# Editing a nanobody against a single-stranded DNA-binding protein

The target is the single-stranded DNA-binding protein of *Pedobacter antarcticus*.

Target sequence: MNQNQNSVCLTGFAGADPVIVYFAEDKKMARVNLGVHEFFRNSLGEMIEHTLWFSLIFWNGKVELVEQVVRKGAHLYIEGRLSAQHYIDKHGVKRYSTEIVVHKMELKPHS

Starting nanobody, numbered sequentially rather than by an antibody scheme: EVQLVESGGGVVQPGGSLRLSCVASRIIFRNNPMAWYRQTPGNQRDWLATIVTNGQTFYADSVKGRFTVSRDNAKNTVYLQMNSLRPEDTALYYCRDQWDDYWGQGTLVTVSS

Here is the predicted structure of the unmutated complex.
């Protein structure tokens, strides 16, 4: 087994406007928090709704598109890969996060 | 090989109209957001308008209400209808596949009396 697979497809809505981060030499990133609704029935037949939140990351050339077309409430289909990261927060504590690096995005109709 | 070819540029008087076209050589056109930009000498390319796959359109404030972007997926073509043209609209106009980052070579629009 010489090939690993890292792929995710999600449909959801943007929870806020994109956050843009600028780096040196024209490198930039956009972050969008995607809310994904899940629906299932419990053993009593009741409909349960739950919202899952995922952090989407867009790099460089894709950032401009995100800035232009993504706003709070935008309905998105995305494909990407999981990225596991860690960092030291402002209190010196090591934190872990999982983000989705997007390589495909489509806006879906609001209705 | 992907190619984007703009056309429809020319010389027009202030207050006039032009319709630009951008033809893509690849069939995947309908899956990607398409955009129009313009550039004057010595300046960066300015974003004007984007049309996404579902037909929604987005505009820069400088052209909102005067320019209209549309697409015809059967012809692999994106259009920019430019109305109420001003001398400051004089520029080289580019079409862009905004997801795969392909650019056309541009079509010149000159607005002068």
């Amino acid at each position: 087994m010489n090939q690993n697979q890292n792929s995710v497809c999600l449909t959801g809505f943007a929870g806020a406007d994109p956050v843009i981060v600028y780096f040196a030499e024209d490198k930039k990133m956009a972050r969008v928090n995607l809310g994904v609704h899940e629906f299932f029935r419990n053993s009593l037949g009741e409909m349960i709704e739950h919202t899952l939140w995922f952090s989407l990351i867009f790099w460089n050339g894709k950032v401009e598109l995100v800035e232009q077309v993504v706003r709070k409430g935008a309905h998105l289909y995305i494909e990407g890969r999981l990225s596991a990261q860690h960092y030291i927060d402002k209190h010196g504590v090591k934190r872990y996060s999982t983000e989705i690096v997007v390589h495909k995005m489509e806006l879906k109709p609001h209705s | 090989e992907v190619q984007l070819v703009e056309s429809g540029g020319g010389v027009v008087q202030p207050g006039g109209s032009l319709r630009l076209s951008c033809v893509a050589s690849r069939i995947i056109f309908r899956n990607n957001p398409m955009a129009w930009y313009r550039q004057t000498p010595g300046n960066q390319r300015d974003w004007l308008a984007t049309i996404v796959t579902n037909g929604q359109t987005f505009y820069a404030d400088s052209v909102k209400g005067r320019f209209t972007v549309s697409r015809d997926n059967a012809k692999n073509t994106v259009y920019l209808q430019m109305n109420s043209l001003r001398p400051e609209d004089t520029a080289l106009y580019y079409c862009r596949d905004q997801w795969d980052d392909y650019w056309g070579q541009g079509t010149l629009v000159t607005v002068s009396s």

Every structure and outcome here is computed, not measured.

## Trial 1

The first edits change the binder's phenylalanine 58 to leucine and glutamine 98 to leucine. In the starting design, which is the first reference, Phe58 in CDR2 rests on the target's Val69 and Leu107, while Gln98 in CDR3 touches Leu65 and hydrogen-bonds to Gln68 on a target helix.

The modelled interface deteriorates, and neither edit is kept. Neither leucine can be placed reliably, so the loss of an aromatic ring or a hydrogen bond is only a possible cause.

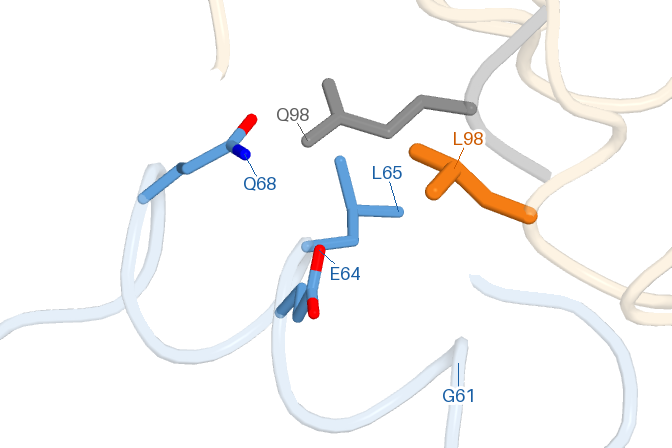
Glutamine 98 to leucine, with the old side chain gray, the new one orange, and target Gly61, Glu64, Leu65 and Gln68 blue. Only one of the repeated predictions is pictured each time, with dashes for its possible hydrogen bonds; the text goes by what most predictions agree on, which may be fewer bonds.

## Trial 2

This trial changes threonine 50 to aspartate and phenylalanine 58 to methionine, both in the binder's CDR2. Thr50 hydrogen-bonds to target Gln68, and Phe58 covers target Val69 and Leu107.

The pair is expected to reduce affinity, so the reference stands. The binding geometry is uncertain. Burying a charge may be costly, as may exchanging a rigid ring for a flexible chain.

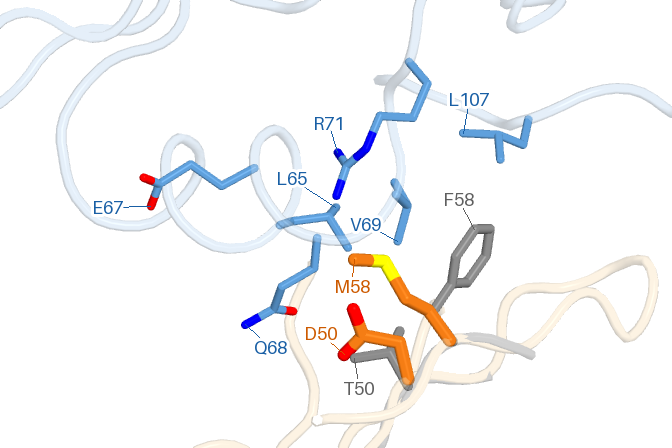
Threonine 50 to aspartate and phenylalanine 58 to methionine, overlaid on the earlier pose near target Gln68, Val69 and Leu107.

## Trial 3

Next come the binder's phenylalanine 58 to serine and arginine 96 to aspartate. Phe58 lies against target Val69 and Leu107, and Arg96 in CDR3 forms a salt bridge with target Glu64.

Predicted affinity falls, and both edits are dropped. No dependable pose emerges. Serine offers little hydrophobic surface and aspartate could repel Glu64, but these effects cannot be separated.

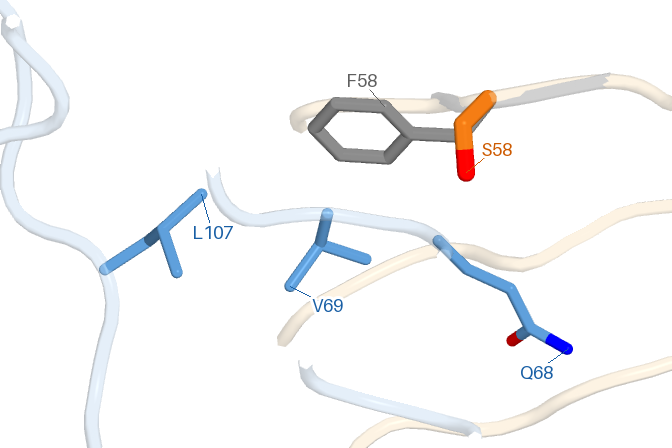
Phenylalanine 58 to serine, superimposed on the earlier pose beside target Gln68, Val69 and Leu107.

## Trial 4

A single edit in the binder's CDR2 changes asparagine 54 to tyrosine. Asn54 hydrogen-bonds to the backbone of target Leu107, at the end of a strand.

The modelled interface improves, and this design becomes the reference. Tyr54 trades the backbone bond for one to target Glu106 and lies against Glu106, Lys108 and Pro109. The binder's framework residue Tyr37 also gains a hydrogen bond to target Gln68. The ring probably helps by spanning the end of the strand and the following loop.

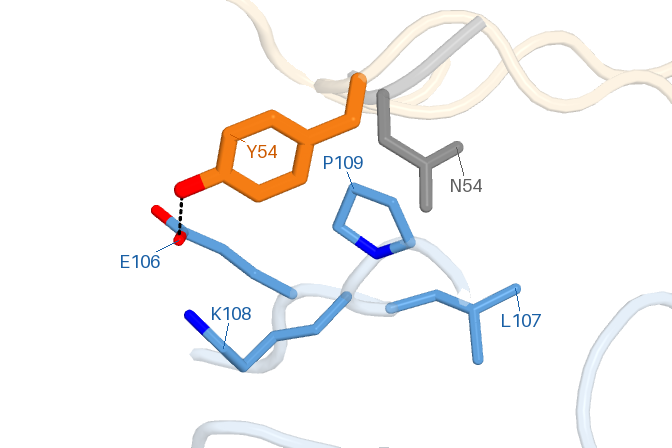
Asparagine 54 to tyrosine, with target Glu106, Leu107, Lys108 and Pro109.

## Trial 5

The same binder position now changes from tyrosine 54 to methionine. Tyr54 hydrogen-bonds to target Glu106 and also touches Lys108 and Pro109.

This edit is expected to reduce affinity, so tyrosine stays. Met54 retains only the Pro109 contact, and binder Tyr37 loses its bond to target Gln68. A flexible hydrophobic chain seems a poor substitute for a broad ring with a hydrogen-bond donor.

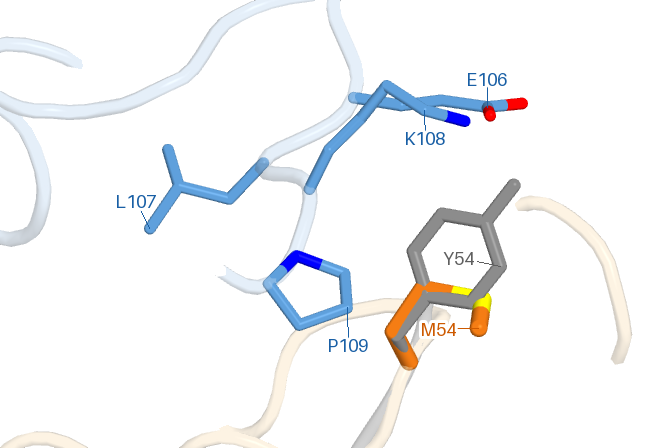
Tyrosine 54 to methionine, beside target residues Glu106 through Pro109.

## Trial 6

Here the binder edit is tyrosine 54 to serine, replacing the ring that meets target Glu106, Lys108 and Pro109.

The modelled interface deteriorates sharply, and the reference is unchanged. The position of Ser54 cannot be predicted with confidence. A hydroxyl alone appears insufficient, perhaps because serine lacks tyrosine's reach and surface.

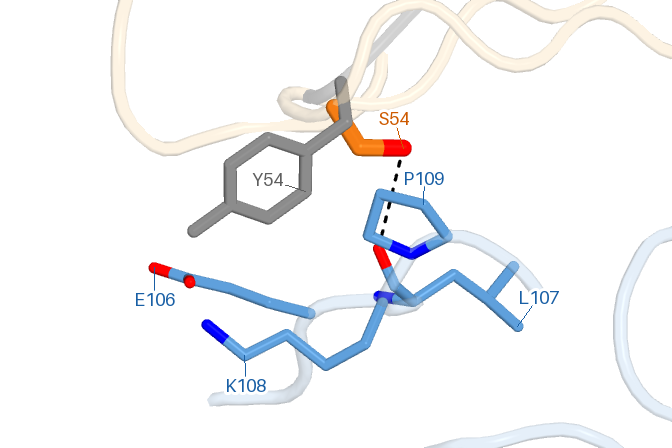
Tyrosine 54 to serine, with target Glu106, Lys108 and Pro109.

## Trial 7

This trial combines the binder's phenylalanine 29 to valine in CDR1 with threonine 53 to asparagine in CDR2. Phe29 has no consistent contact with the target, and Thr53 only grazes target Glu106.

Together they are expected to enhance affinity, and both enter the reference. Asn53 settles against Glu106, while Val29 still has no stable target contact. However, binder Tyr37 and Thr50 lose their hydrogen bonds to target Gln68, and binder Val52 loses touch with target Val69. The contacts do not clearly explain the gain, and neither edit can be credited alone.

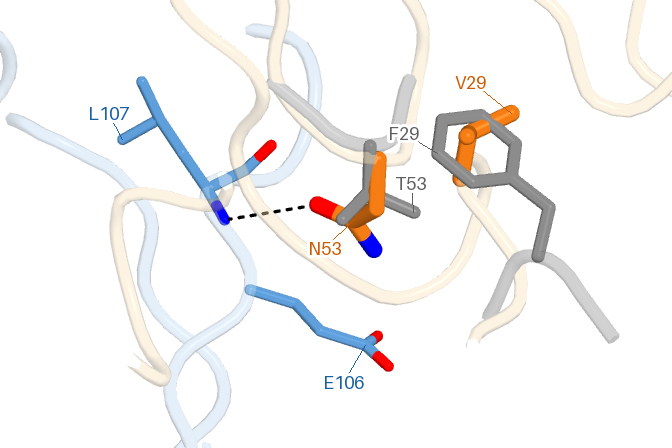
Threonine 53 to asparagine and phenylalanine 29 to valine, with target Glu106 and Leu107.

## Trial 8

The binder edit phenylalanine 58 to leucine now appears alone. Phe58 bridges Val69 on the target's helix and Leu107 on its strand.

Predicted affinity drops steeply, so Phe58 remains. The variant has no trustworthy pose. Since leucine is also hydrophobic, the result suggests that the ring's size and flat shape matter here.

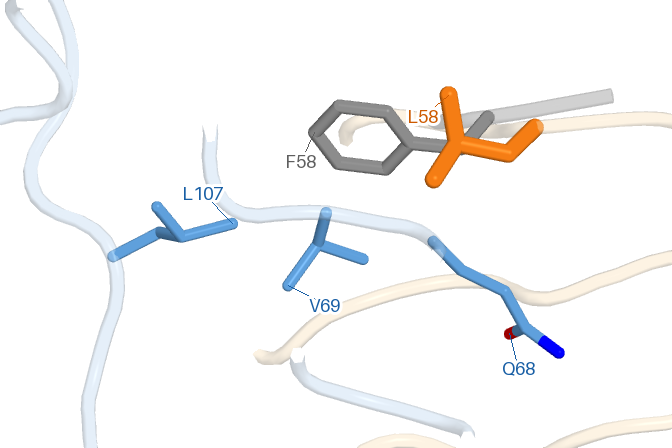
Phenylalanine 58 to leucine, near target Gln68, Val69 and Leu107.

## Trial 9

The binder's CDR2 receives tyrosine 54 to serine and glutamine 56 to arginine. Tyr54 rests on target Glu106, Lys108 and Pro109, while Gln56 hydrogen-bonds to the target backbone at Leu107 and Lys108.

The modelled interface deteriorates greatly, and both edits are discarded. Ser54 bonds to the Leu107 backbone and touches Pro109. Arg56 leans on Leu107 and reaches target His110, forming a hydrogen bond there. These contacts apparently do not make up for the ring and glutamine's backbone bonds.

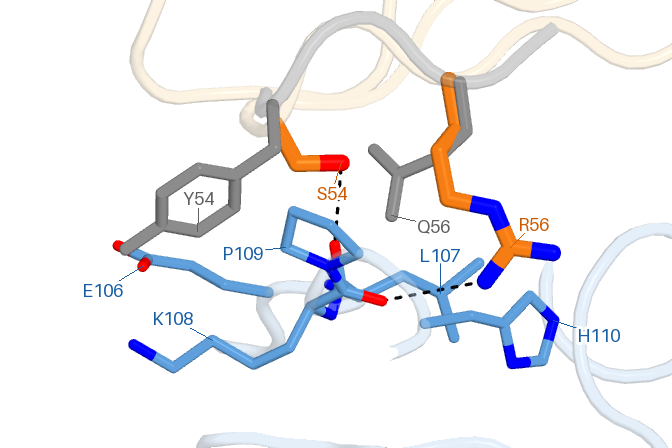
Tyrosine 54 to serine and glutamine 56 to arginine, along target residues Glu106 through His110.

## Trial 10

The same binder positions change again: tyrosine 54 to phenylalanine and glutamine 56 to phenylalanine. Tyr54 contacts target Glu106, Lys108 and Pro109, and Gln56 bonds to the backbone of target Leu107 and Lys108.

A large reduction in affinity is expected, and the reference holds. Both rings touch Lys108 and Pro109, and Phe56 also meets Leu107, but the backbone bonds and position 54's contact with Glu106 disappear. This stretch of the target probably needs polar partners as well as packing.

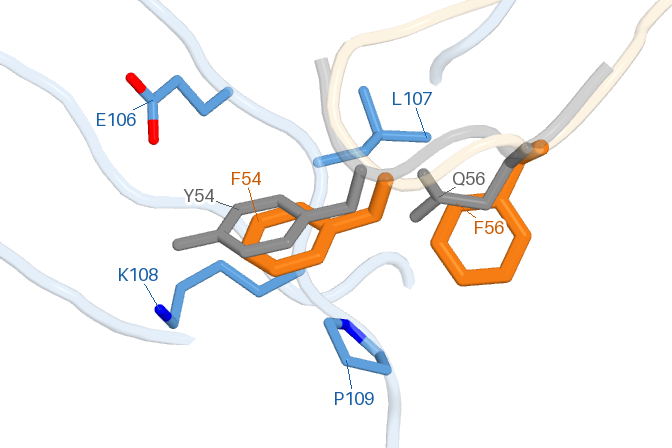
Tyrosine 54 and glutamine 56 each to phenylalanine, with target Glu106 through Pro109.

## Trial 11

In the binder's CDR3, the edit is glutamine 98 to serine. Gln98 touches target Leu65 and hydrogen-bonds to target Gln68.

The modelled interface improves, and Ser98 is carried forward. Serine still touches Leu65 but gives up the bond to Gln68, while binder Tyr37 and Thr50 regain theirs. A shorter side chain may leave Gln68 freer to engage those partners.

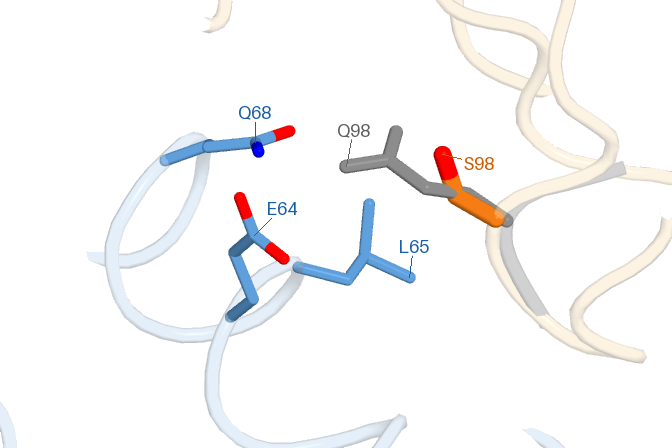
Glutamine 98 to serine, beside target Glu64, Leu65 and Gln68.

## Trial 12

This trial changes the binder's threonine 50 to asparagine and tyrosine 54 to arginine. In the current reference, Thr50 bonds to target Gln68 and touches Val69, while Tyr54 lies on target Lys108 and Pro109.

The edits are expected to reduce affinity substantially and are not kept. Asn50 preserves threonine's contacts, and Arg54 exchanges the loop packing for a salt bridge with target Glu106. Packing is also lost between binder Tyr37 and target Glu64, and between binder Val52 and target Leu107. A new salt bridge, it seems, need not repay lost surface contact.

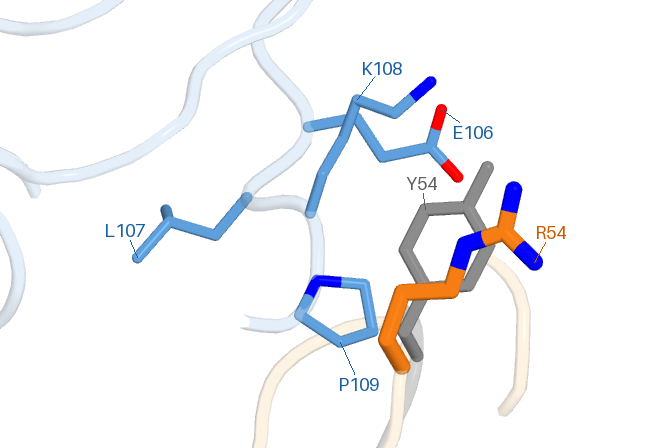
Tyrosine 54 to arginine, with target Glu106, Lys108 and Pro109.

## Trial 13

Neighbouring binder residues change together: asparagine 53 to glutamine and tyrosine 54 to tryptophan. Asn53 touches target Glu106, and Tyr54 meets target Lys108 and Pro109.

Predicted affinity rises, making this the new reference. Gln53 keeps the Glu106 contact and adds a hydrogen bond to the backbone of target Met105. Trp54 bonds to Glu106 and rests on Pro109. Glutamine's extra reach and tryptophan's ring NH could both contribute.

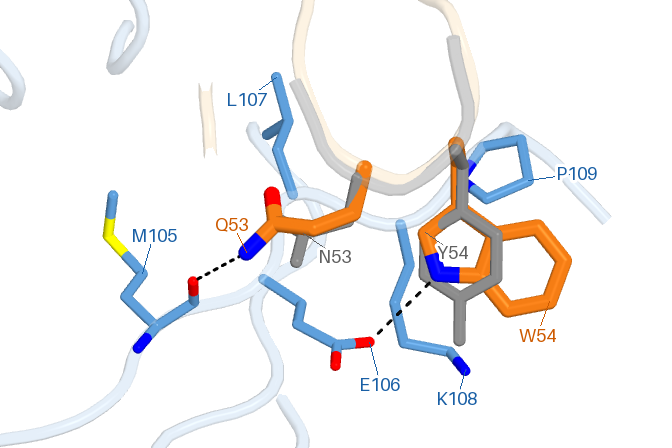
Asparagine 53 to glutamine and tyrosine 54 to tryptophan, along target Met105 through Pro109.

## Trial 14

The next binder edit is glutamine 53 to leucine. Gln53 lies against target Glu106 and bonds to the backbone of target Met105.

The modelled interface deteriorates markedly, so glutamine is retained. Leu53 still touches Glu106, but its side chain cannot hydrogen-bond, and binder Trp54 also loses its bond to Glu106. The amide likely anchors this part of CDR2 and helps position its neighbour.

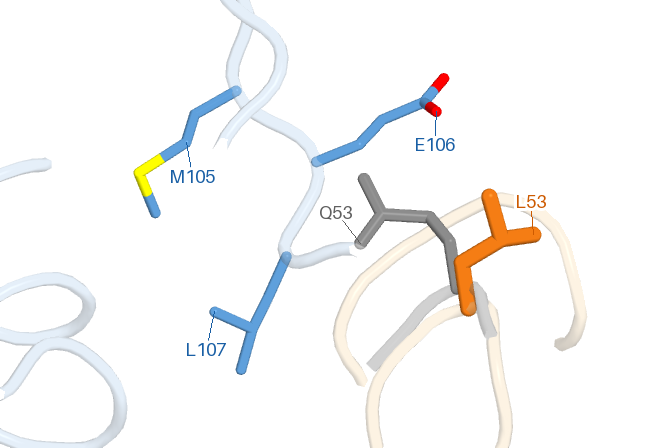
Glutamine 53 to leucine, with target Met105, Glu106 and Leu107.

## Trial 15

This trial pairs the binder's tryptophan 54 to arginine with tryptophan 99 to phenylalanine. Trp54 bonds to target Glu106 and touches Pro109. Trp99 in CDR3 nestles among the target's own Phe58, Lys62, Leu65 and Val102 through Met105, hydrogen-bonding to the His103 backbone.

The combination is expected to reduce affinity, and both tryptophans stay. Arg54 touches Pro109 but brings its positive charge near target Lys108. Phe99 loses the backbone bond and the contacts with target Phe58 and Val102. Elsewhere in the binder, Gln56 loses its backbone bonds and Tyr37 its packing against target Glu64, although Ser98 gains contact with Leu65. Charge repulsion and a less filled pocket are both plausible causes.

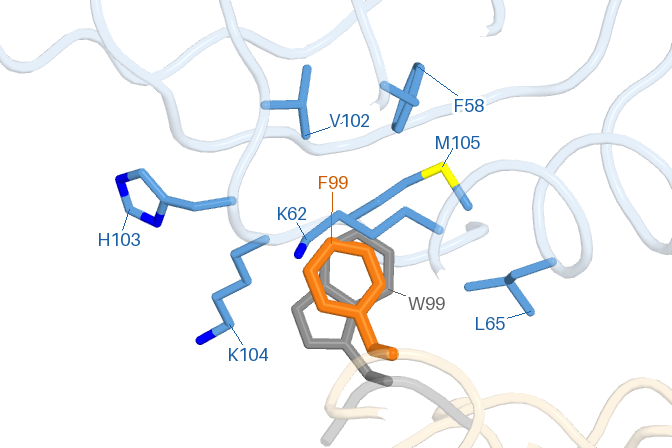
Tryptophan 99 to phenylalanine, among target Phe58, Lys62, Leu65 and Val102 through Met105.

## Trial 16

A lone binder edit changes tryptophan 99 to tyrosine. Trp99 sits between the target's helix and strands, bonded to the backbone of target His103.

The modelled interface deteriorates, leaving the reference in place. Tyr99 bonds to the backbone of target Met105 instead and touches only Leu65, Lys104 and Met105. Binder Ser98 gains contact with Leu65, but binder Tyr37 loses its packing against target Glu64, and binder Gln56 its bond to target Lys108. The smaller ring probably cannot fill the site, even with an alternative hydrogen bond.

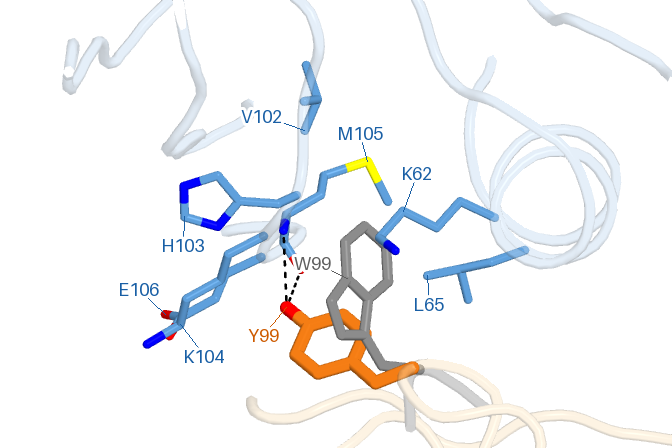
Tryptophan 99 to tyrosine, with target Lys62, Leu65 and Val102 through Glu106.

## Trial 17

The binder edits here are phenylalanine 58 to tyrosine and tryptophan 99 to phenylalanine. Binder Phe58 covers target Val69 and Leu107, while Trp99 occupies the pocket beside target His103 and bonds to its backbone.

Affinity is predicted to decline, and neither edit is adopted. Tyr58 keeps the same partners, whereas Phe99 again loses the bond and its contacts with target Phe58 and Val102. Binder Thr50, Trp54 and Ser98 gain some packing, and Tyr37 loses some. The contacts point toward position 99, though the edits are not tested separately.

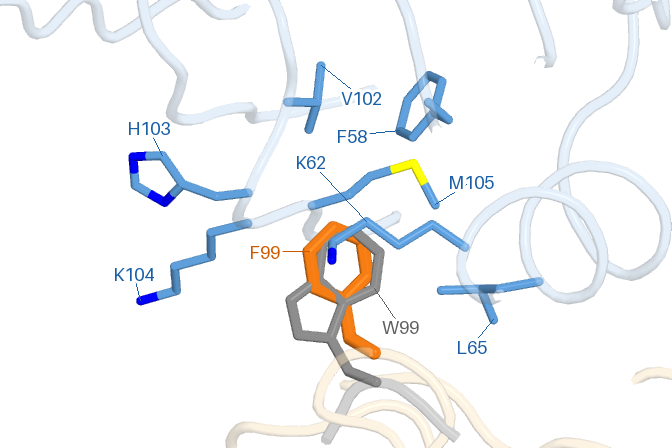
Tryptophan 99 to phenylalanine, beside target Phe58, Leu65, Val102 and His103.

## The resulting design

The best design is the reference from trial 13, which is expected to enhance affinity greatly over the start. It carries phenylalanine 29 to valine, threonine 53 to glutamine, asparagine 54 to tryptophan and glutamine 98 to serine, and its interface is predicted with confidence.

Final sequence: EVQLVESGGGVVQPGGSLRLSCVASRIIVRNNPMAWYRQTPGNQRDWLATIVQWGQTFYADSVKGRFTVSRDNAKNTVYLQMNSLRPEDTALYYCRDSWDDYWGQGTLVTVSS

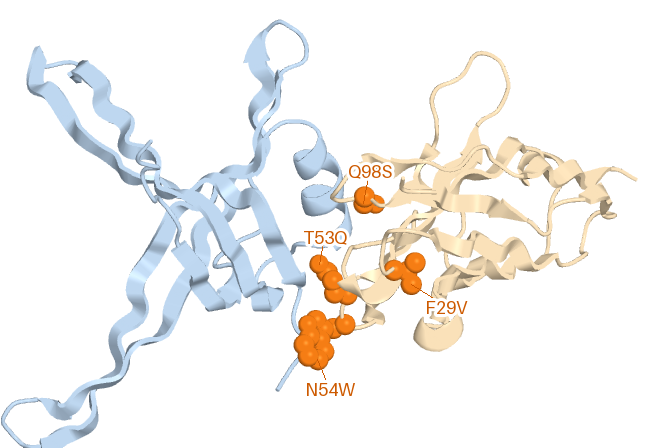
The whole final complex, with the target pale blue, the binder pale orange and side chains that differ from the start as orange spheres.

## What this target wants from a binder

Along the target's Met105 to Pro109, the predictions favor hydrogen bonding combined with aromatic packing. Glutamines at binder positions 53 and 56 reach the target backbone, while position 54 suits a ring with a donor, such as tryptophan or tyrosine.

Between the target's helix and strands, they favor phenylalanine at binder position 58 over target Val69 and Leu107, and tryptophan at 99 in the pocket by target His103. On the helix, target Gln68 bonds to binder Tyr37, Trp47 and Thr50, apparently helped by a small serine at 98, and target Glu64 pairs with binder Arg96.

The predictions disfavor leucine at binder positions 53 and 58, methionine or serine at 54, and a smaller ring at 99. Arginine at 54 and replacements of Thr50, Gln56 or Arg96 also look best avoided, although that evidence comes only from combined edits.